Mutating a minibinder against Pyrococcus furiosus methylated-DNA--protein-cysteine methyltransferase

The target is methylated-DNA--protein-cysteine methyltransferase from Pyrococcus furiosus.

Target sequence: MILEVRKFQVKNKAVYIGTLSEDKIFGIIFSIDEPEVIRHRIPTLINFLEKRLNKKLEIKEGNSGFSDVVFKTLIGKISNEEAAEFIEVSYLTKFERKLYIYLVENVKRGEVITYGELAKILNTSSRAVGAAVKRNPYPIIVPCHRVIGRKNPYLYTPKPEYKKFLLEVEGWTS

Starting binder sequence: NLNFEDDGFTYNEKTQREFKQLVEIKLKAAQLIKEVYGLSDDERDDAFWDMDDMSYAEVEKLYKELEAIKAAQ

Backbone model:
């Protein structure tokens, strides 16, 4: 599996984008102005994938080009639907696939949906939606940042400043 | 375009040891959270994800705090 990490300038911030891939993207990590954070997130993603795939991964540093797909999605040069053709989904649960496909197809750049609305559409709880949004292995491509709390847009968000930045890049303001 | 190495990240033998150590302390902390709060295996895995962006030192501090809580039970 190839690990690619690249730095991009988006507005006035340094966005670090990492991908783990073979023929497709198995997982994405990013950080904003915090290169140390991407270093901490890489091993967490590796462990998650090893558990889901039930095997040890051999990782090598390389240039896959998939970080450019993520970057183009971030700045709106390609749609989330176009970018989703590049992600590996075979290890996802049925619920995760249903949720992530819905977001890719139905919640466009510059739009948002609430946890409650999404839970109603998927016939599940807001808590189950929140958990699946938090563990999204394809941030930016699968636009979980567009899922907001009704009273608190950053509900279930470990790094609310990252979510704020993604929404601002897309032209959404609270 | 700056490569990953410019910010002190290189995927080599040292980096692999550091990543292994970080995952190990996160797994230990998640297990201890499960024990302290009586969580399910799925909730332990969610706790592991909650430490996603944490450094080794931050997780170690959390782990020591959890040990103190468990000792007081």
């Amino acid at each position: 599996m190839i690990l690619e990490v690249r730095k991009f300038q988006v507005k006035n911030k340094a966005v670090y984008i990492g991908t783990l891939s073979e023929d497709k993207i198995f997982g994405i990590i990013f950080s904003i102005d915090e290169p140390e954070v991407i270093r901490h997130r890489i091993p967490t993603l590796i462990n998650f994938l090893e558990k889901r795939l039930n095997k040890k991964l051999e990782i090598k540093e390389g240039n896959s080009g998939f970080s450019d797909v993520v970057f183009k999605t971030l700045i709106g040069k390609i749609s989330n639907e176009e970018a989703a053709e590049f992600i590996e989904v075979s290890y996802l649960t049925k619920f995760e696939r249903k949720l992530y496909i819905y977001l890719v197809e139905n919640v466009k750049r510059g739009e948002v949906i609430t946890y409650g609305e999404l839970a109603k559409i998927l016939n599940t709880s807001s808590r189950a939606v929140g958990a699946a949004v938090k563990r999204n292995p394809y941030p930016i491509i699968v636009p979980c940042h567009r899922v907001i709390g009704r009273k608190n847009p950053y509900l279930y968000t470990p790094k609310p400043e990252y979510k704020k930045f993604l929404l601002e890049v897309e032209g959404w303001t609270s | 375009n700056l490569n990953f190495e410019d910010d002190g990240f290189t995927y080599n033998e040292k980096t692999q040891r550091e990543f292994k150590q970080l995952v190990e302390i996160k797994l230990k902390a998640a297990q201890l959270i499960k024990e302290v709060y009586g969580l399910s295996d799925d909730e332990r895995d969610d706790a592991f994800w909650d430490m996603d962006d944490m450094s080794y030192a931050e997780v170690e501090k959390l782990y020591k705090e959890l040990e103190a809580i468990k000792a007081a039970q």

All structures here are computed, and the effect of each mutation is inferred from the predicted interface rather than measured.

Round 1 makes L2D and F19L in the starting binder, the first parent, and the pair is expected to hurt binding. Binder L2, in the N-terminal loop, rests against target K7, while F19 in helix 1 covers target R39, I42 and P43. The mutant cannot be placed reliably on the target, so its contacts are unknown. Both mutations remove nonpolar surface, a plausible cause, but their effects cannot be separated. Neither is kept.

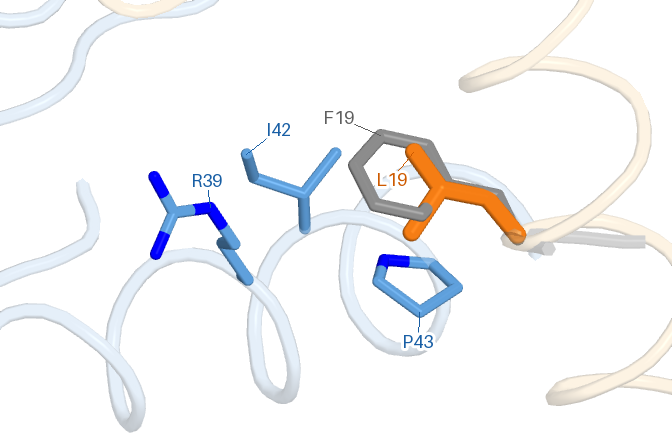
F19L beside target R39, I42 and P43, with the old side chain in gray, the new one in orange and target residues in blue. Dashes in these pictures mark polar contacts in a single prediction; only those that persist from model to model count as bonds in the text.

Round 2 tries M54W, in the loop after helix 2, and the mutant is predicted to bind better. Methionine only grazes target H40, and the same is true of tryptophan, so the contacts do not explain the gain. M54W becomes part of the parent.

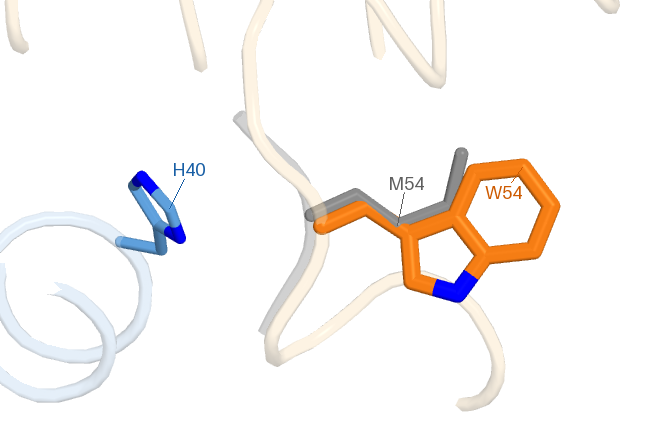
M54W near target H40.

In round 3, W49F in helix 2 leaves predicted binding about the same. The tryptophan lies against target T44, F48, K134 and R135, and phenylalanine reaches all of these except K134. Elsewhere, binder F4 picks up target P35 and I38, while binder F19 loses target R39. A smaller aromatic ring appears able to do most of the packing here. The parent keeps W49.

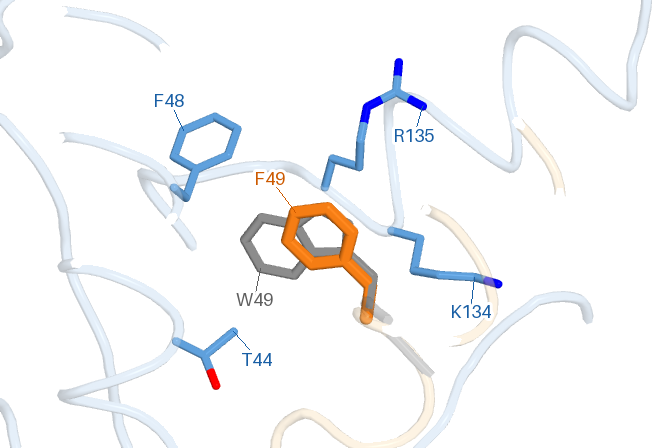
W49F with target T44, F48, K134 and R135.

Round 4 combines D52N with the reversion W54M, with no clear effect on predicted binding. Binder D52, in the loop after helix 2, forms a salt bridge with target R41 and touches target T44. Neutral asparagine gives up the salt bridge but hydrogen bonds to T44, and binder position 54 still just brushes target H40. Since tryptophan was favored there in round 2, D52N may be making up for its removal, which suggests that the charge at 52 is dispensable. The parent is unchanged.

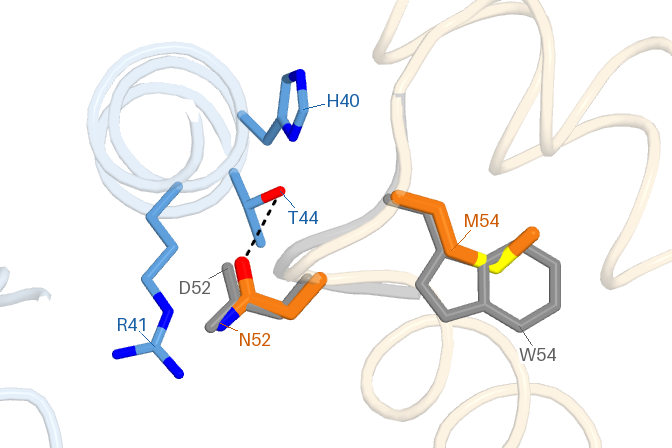
D52N and W54M with target H40, R41 and T44.

Round 5 introduces F9R and L22H, which are predicted to diminish binding sharply. In the parent, F9 of the N-terminal loop sits against target R39 and I42, and L22 of helix 1 leans on target H40. No dependable arrangement emerges for the mutant complex. Arginine would bring a positive charge to a partly nonpolar site that already holds an arginine, and histidine is more polar than leucine, so either could be responsible. Both are dropped.

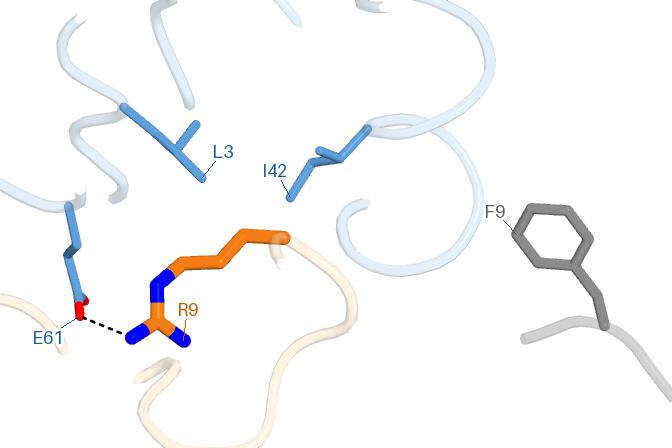
F9R with target L3, I42 and E61, the old binder overlaid on the new pose.

Round 6 pairs D7E with E67K, and together they are expected to help. Binder D7, in the N-terminal loop, hardly reaches target P35 and R39, whereas glutamate, one methylene longer, settles against P35. Binder position 67, in helix 3, has no consistent target contact with either side chain. Binder F4 also gains target I38, and binder D46 forms a salt bridge with target K134. The direct contact makes D7E the easier explanation, but neither mutation is tested alone. Both are carried forward.

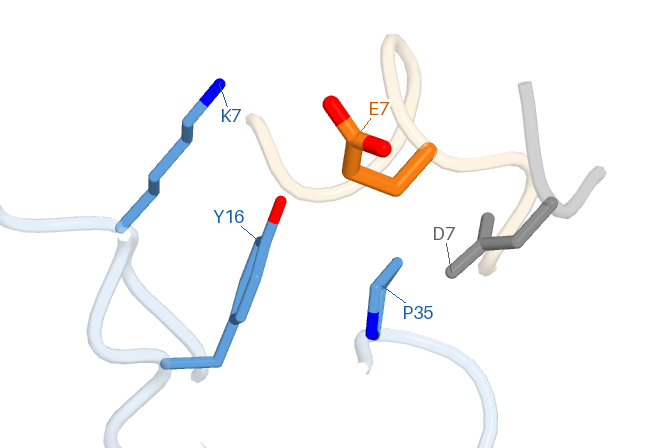
D7E with target K7, Y16 and P35, the old binder overlaid on the new pose.

With N1E and L22Q, the round 7 design is predicted to bind worse. Binder N1 touches target R6, while glutamate there finds no lasting partner. Binder L22 spans target H40 and P43, and glutamine retains only P43. The hydrogen bonds from binder K26 to target T44 and from binder Y11 to target E61 also disappear, although binder L2 and N3 gain contact with target R39. A polar side chain at 22 may seat helix 1 less well, though N1E could contribute too. The parent stands.

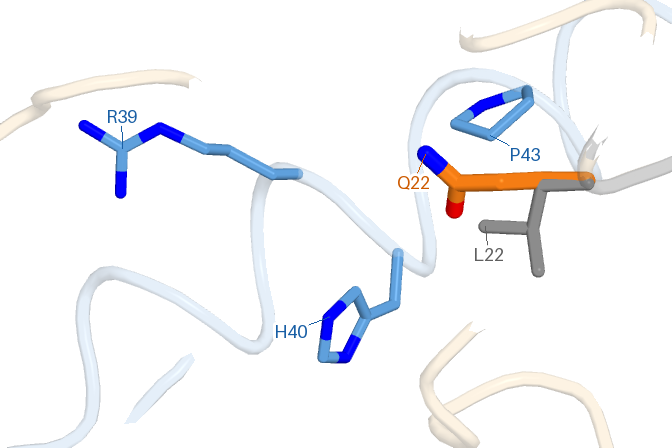
L22Q with target R39, H40 and P43.

Round 8 makes G8Y and F19V, a combination expected to hurt badly. Binder G8 makes a backbone hydrogen bond to target R39, and binder F19 lies over target I42 and P43. The mutant's position is too uncertain to read contacts from. Glycine allows loop conformations that tyrosine disfavors, and valine is short and less suited to a helix, so both are plausible causes. Neither enters the parent.

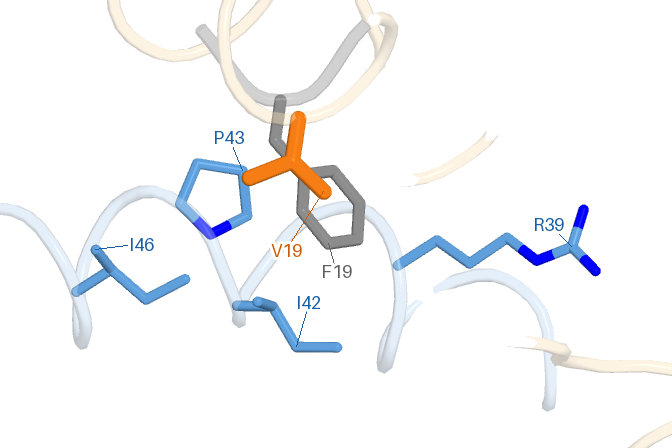
F19V with target R39, I42, P43 and I46.

Round 9 tests F19Y with W49D, and the result is predicted to bind far worse. The parent uses F19 against target I42 and P43, and W49 against target T44, F48, K134 and R135. The mutant has no trustworthy placement. Aspartate might seem a match for the basic residues, but it cannot replace the broad face of an indole ring. Tyrosine, meanwhile, adds a hydroxyl that may be costly to bury. The blame cannot be divided, and both are discarded.

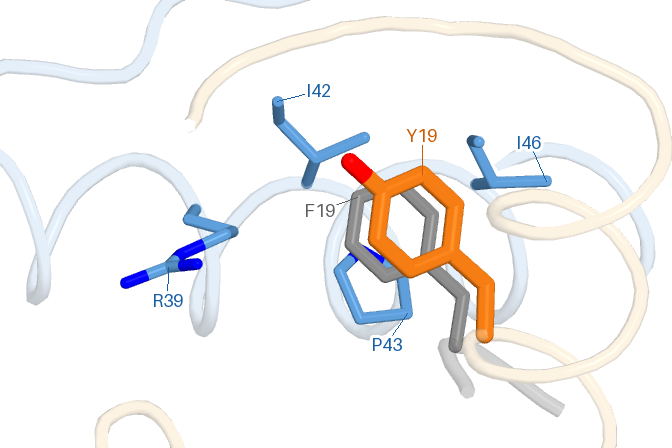
F19Y with target R39, I42, P43 and I46.

In round 10, N1W makes little difference to predicted binding. Where asparagine touches target R6, tryptophan lies against target V5, I38, I42 and E61 and hydrogen bonds to E61. The binder shifts, however: its L2 gains target V5, I38 and R39, its F4 loses target I38, and its F9 loses target L3 and I42. The new ring seems to compete for a hydrophobic surface that the loop already covers, trading old contacts for new. N1 stays.

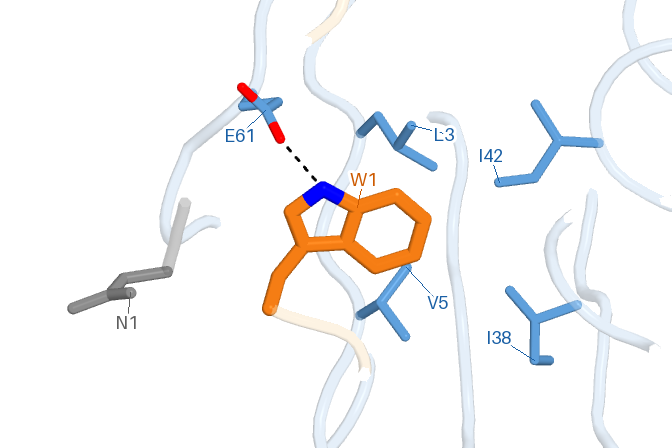
N1W with target L3, V5, I38, I42 and E61, the old binder overlaid on the new pose.

Round 11 brings N1Q together with F19L, and the two are predicted to diminish binding greatly. Binder N1 starts out on target R6 and binder F19 on target I42 and P43, but the mutant complex cannot be modelled with confidence. Position 1 has just tolerated a much larger change, and every design lacking F19 has fared worse. Suspicion therefore falls on losing the flat phenyl ring, although F19 is never mutated alone. The parent is retained.

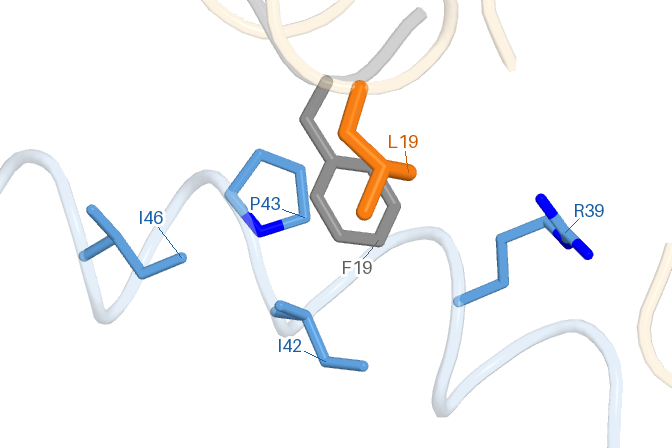
F19L with target R39, I42, P43 and I46.

Round 12 makes E5D and D53S, which are predicted to boost binding substantially. Binder position 5 has no stable target contact before or after. Binder D53, in the loop after helix 2, makes a backbone hydrogen bond to target H40, touches target R41 and forms a salt bridge with target K159. Serine keeps the hydrogen bond and still touches K159, but loses the salt bridge and the R41 contact. These contacts do not account for the gain. A small neutral residue may fit better in this acidic stretch of the binder, but E5D could also matter. Both join the parent.

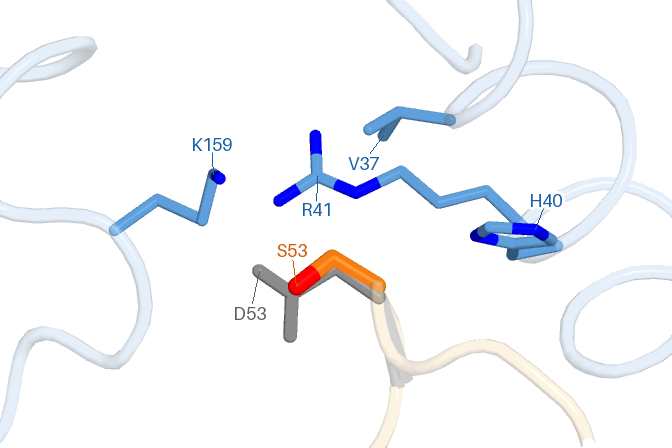
D53S with target V37, H40, R41 and K159.

N1H, in round 13, is expected to neither help nor hurt. In this parent N1 has no regular partner, whereas histidine meets target E4, G62 and N63, hydrogen bonding to N63 and the backbone of G62. Binder L2 gains a backbone hydrogen bond to target E61, but binder Y11 loses its own to that residue, and binder G8 loses its bond to target R39. Gains at the tip again seem offset further along the loop, and the mutation is not kept.

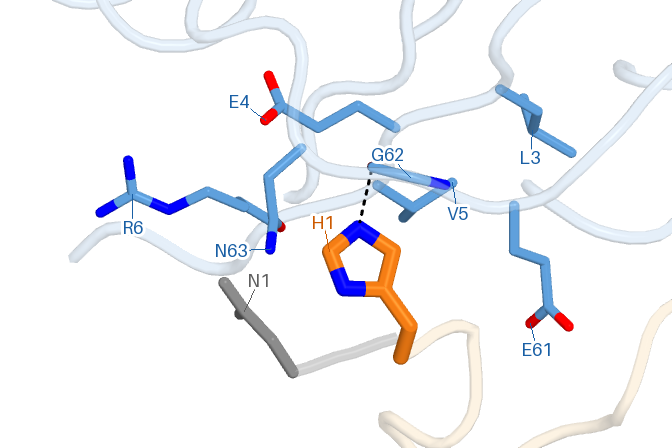
N1H with target residues including E4, E61, G62 and N63.

Round 14 tries K26R in helix 1, which is expected to hurt binding. The lysine hydrogen bonds to target T44 and the backbone of target H40, and arginine does the same. The differences lie elsewhere: binder G8 and F9 lose target R39, which binder N1 and L2 now contact, and binder Y11 loses its packing against target E61. Accommodating the larger guanidinium group may disturb how the rest of the binder sits, even with the charge conserved. K26 remains.

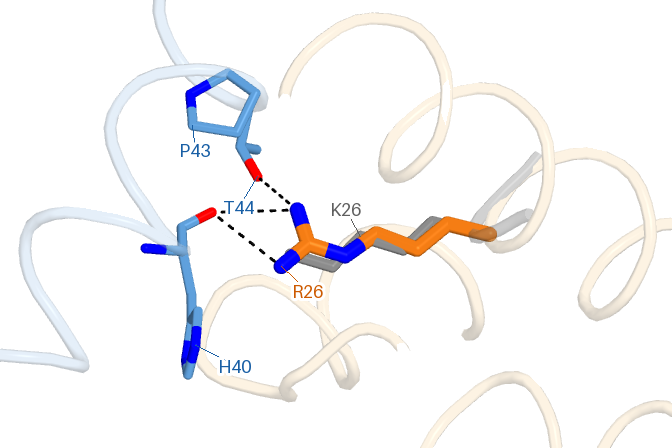
K26R with target H40, P43 and T44.

Round 15 combines L2W and D50V, and the design is predicted to bind about as well as the parent. Binder L2 scarcely meets target V5, while tryptophan lies on target K7 and Y16 and makes a main-chain hydrogen bond with K7. In helix 2, valine replaces D50's salt bridge to target K134 with simple packing. Binder F9 also loses target L3 and I42, and binder D5 comes near the like charge of target E61. Gains and losses may cancel, and neither mutation is adopted.

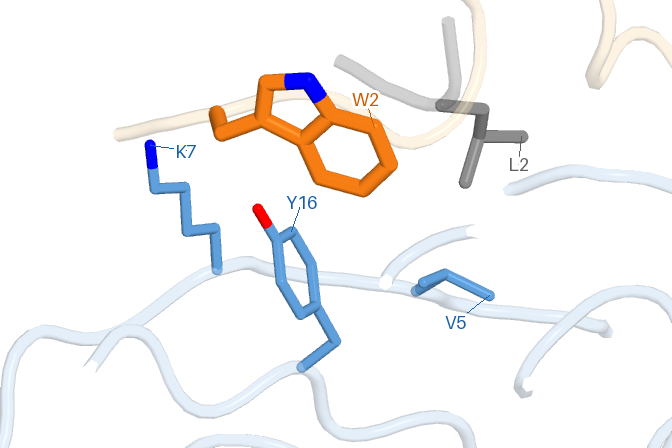
L2W with target V5, K7 and Y16, the old binder overlaid on the new pose.

In round 16, N1Q and S55N leave predicted binding essentially level. Unlike the parent's N1, glutamine reaches target R6 and hydrogen bonds to target N63, but binder G8 loses its bond to target R39 and binder F9 loses target L3 and I42. Binder position 55, in the loop after helix 2, touches target H40 as either serine or asparagine. The parent does not change. That N1Q is tolerated here adds to the case against F19L in round 11.

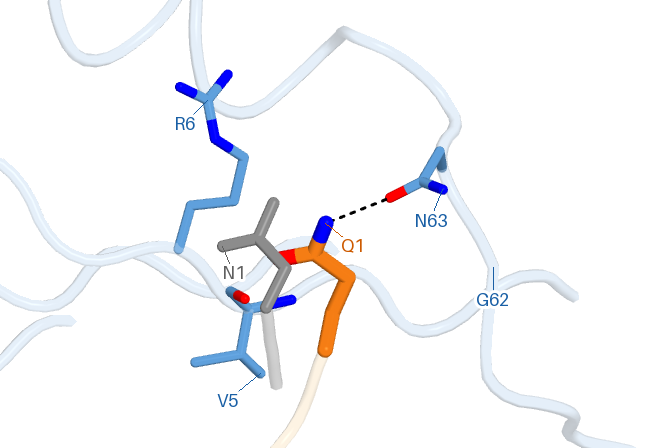
N1Q with target V5, R6, G62 and N63.

Round 17 makes K26Y, and the mutant is predicted to bind much worse. The parent's lysine bonds to target T44 and the backbone of target H40, while the tyrosine design finds no convincing position on the target. A rigid ring probably cannot present a donor to both partners as a slender, flexible lysine does. Along with K26R, this suggests a site sensitive to shape as well as hydrogen bonding. The lysine is kept.

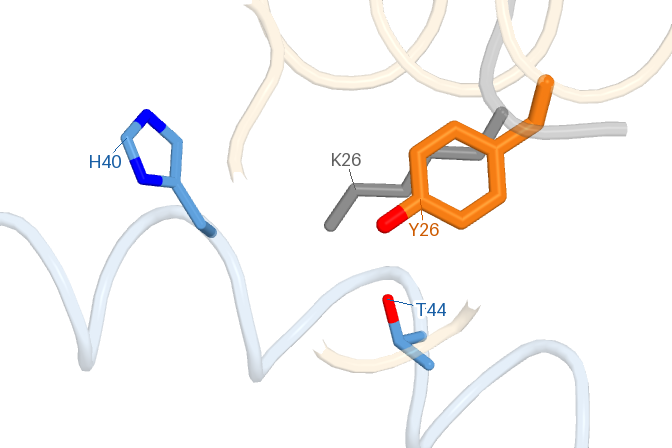
K26Y with target H40 and T44.

Round 18 introduces D52W and S55Y, which are expected to hurt severely. Binder D52 forms a salt bridge with target R41 and a hydrogen bond with target T44, and binder S55 touches target H40. The modelled mutant complex is too doubtful to interpret. Each position has accepted asparagine, so the likelier problem is aromatic bulk in a closely fitting loop, or the loss of the short polar group at 52. Neither mutation is kept.

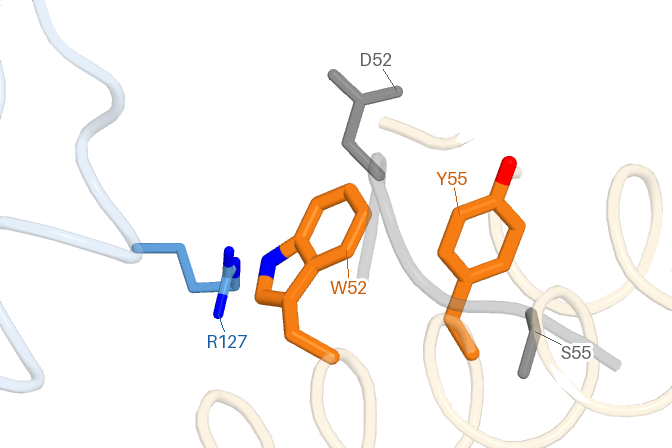
D52W and S55Y with target R127, the old binder overlaid on the new pose.

The best design is the parent from round 12, which carries E5D, D7E, D53S, M54W and E67K. It is predicted to bind far better than the starting binder, and its interface is modelled with confidence.

Final binder sequence: NLNFDDEGFTYNEKTQREFKQLVEIKLKAAQLIKEVYGLSDDERDDAFWDMDSWSYAEVEKLYKELKAIKAAQ

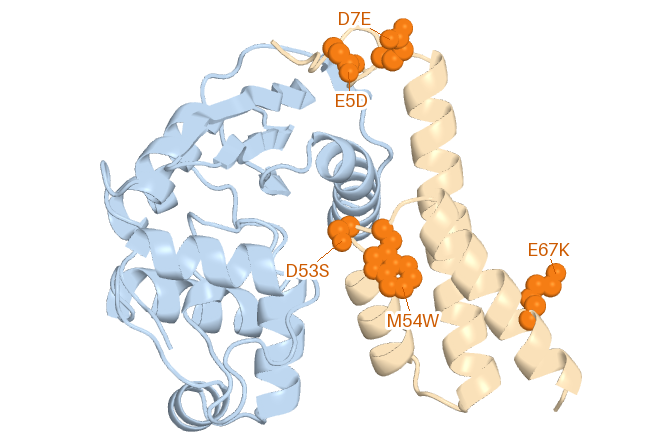
The whole final complex, with the target in pale blue, the binder in pale orange and the side chains that differ from the start as orange spheres.

The predictions favor a binder that covers this target's nonpolar surfaces with aromatic rings. In the binder's N-terminal loop, F4 lies on target V5, Y16 and P35, F9 on target L3, V5, R39 and I42, and Y11 on target L3, I59 and E61, with backbone hydrogen bonds from G8 and Y11. Helix 1 does best with phenylalanine at 19, nonpolar L22 and V23 beside it, and lysine at 26 bonding to target H40 and T44. The lysine preference is the best isolated, since the evidence for F9, F19 and L22 comes from paired mutations and V23 is untested.

In helix 2, the predictions favor tryptophan or phenylalanine at 49. Binder D46 and D50 pair with target K134, though the charge at 50 appears replaceable. The following loop does best with small polar residues at 52, 53 and 55, near target H40, R41, T44 and K159, and with tryptophan at 54. The changes to avoid are those accompanying predicted losses: replacing F19 or K26, putting polar or charged residues at 9, 22 or 49, and adding large rings at 8, 52 or 55. Extra contacts at the binder's first two positions bring no predicted benefit, apparently because they displace ones the loop already makes.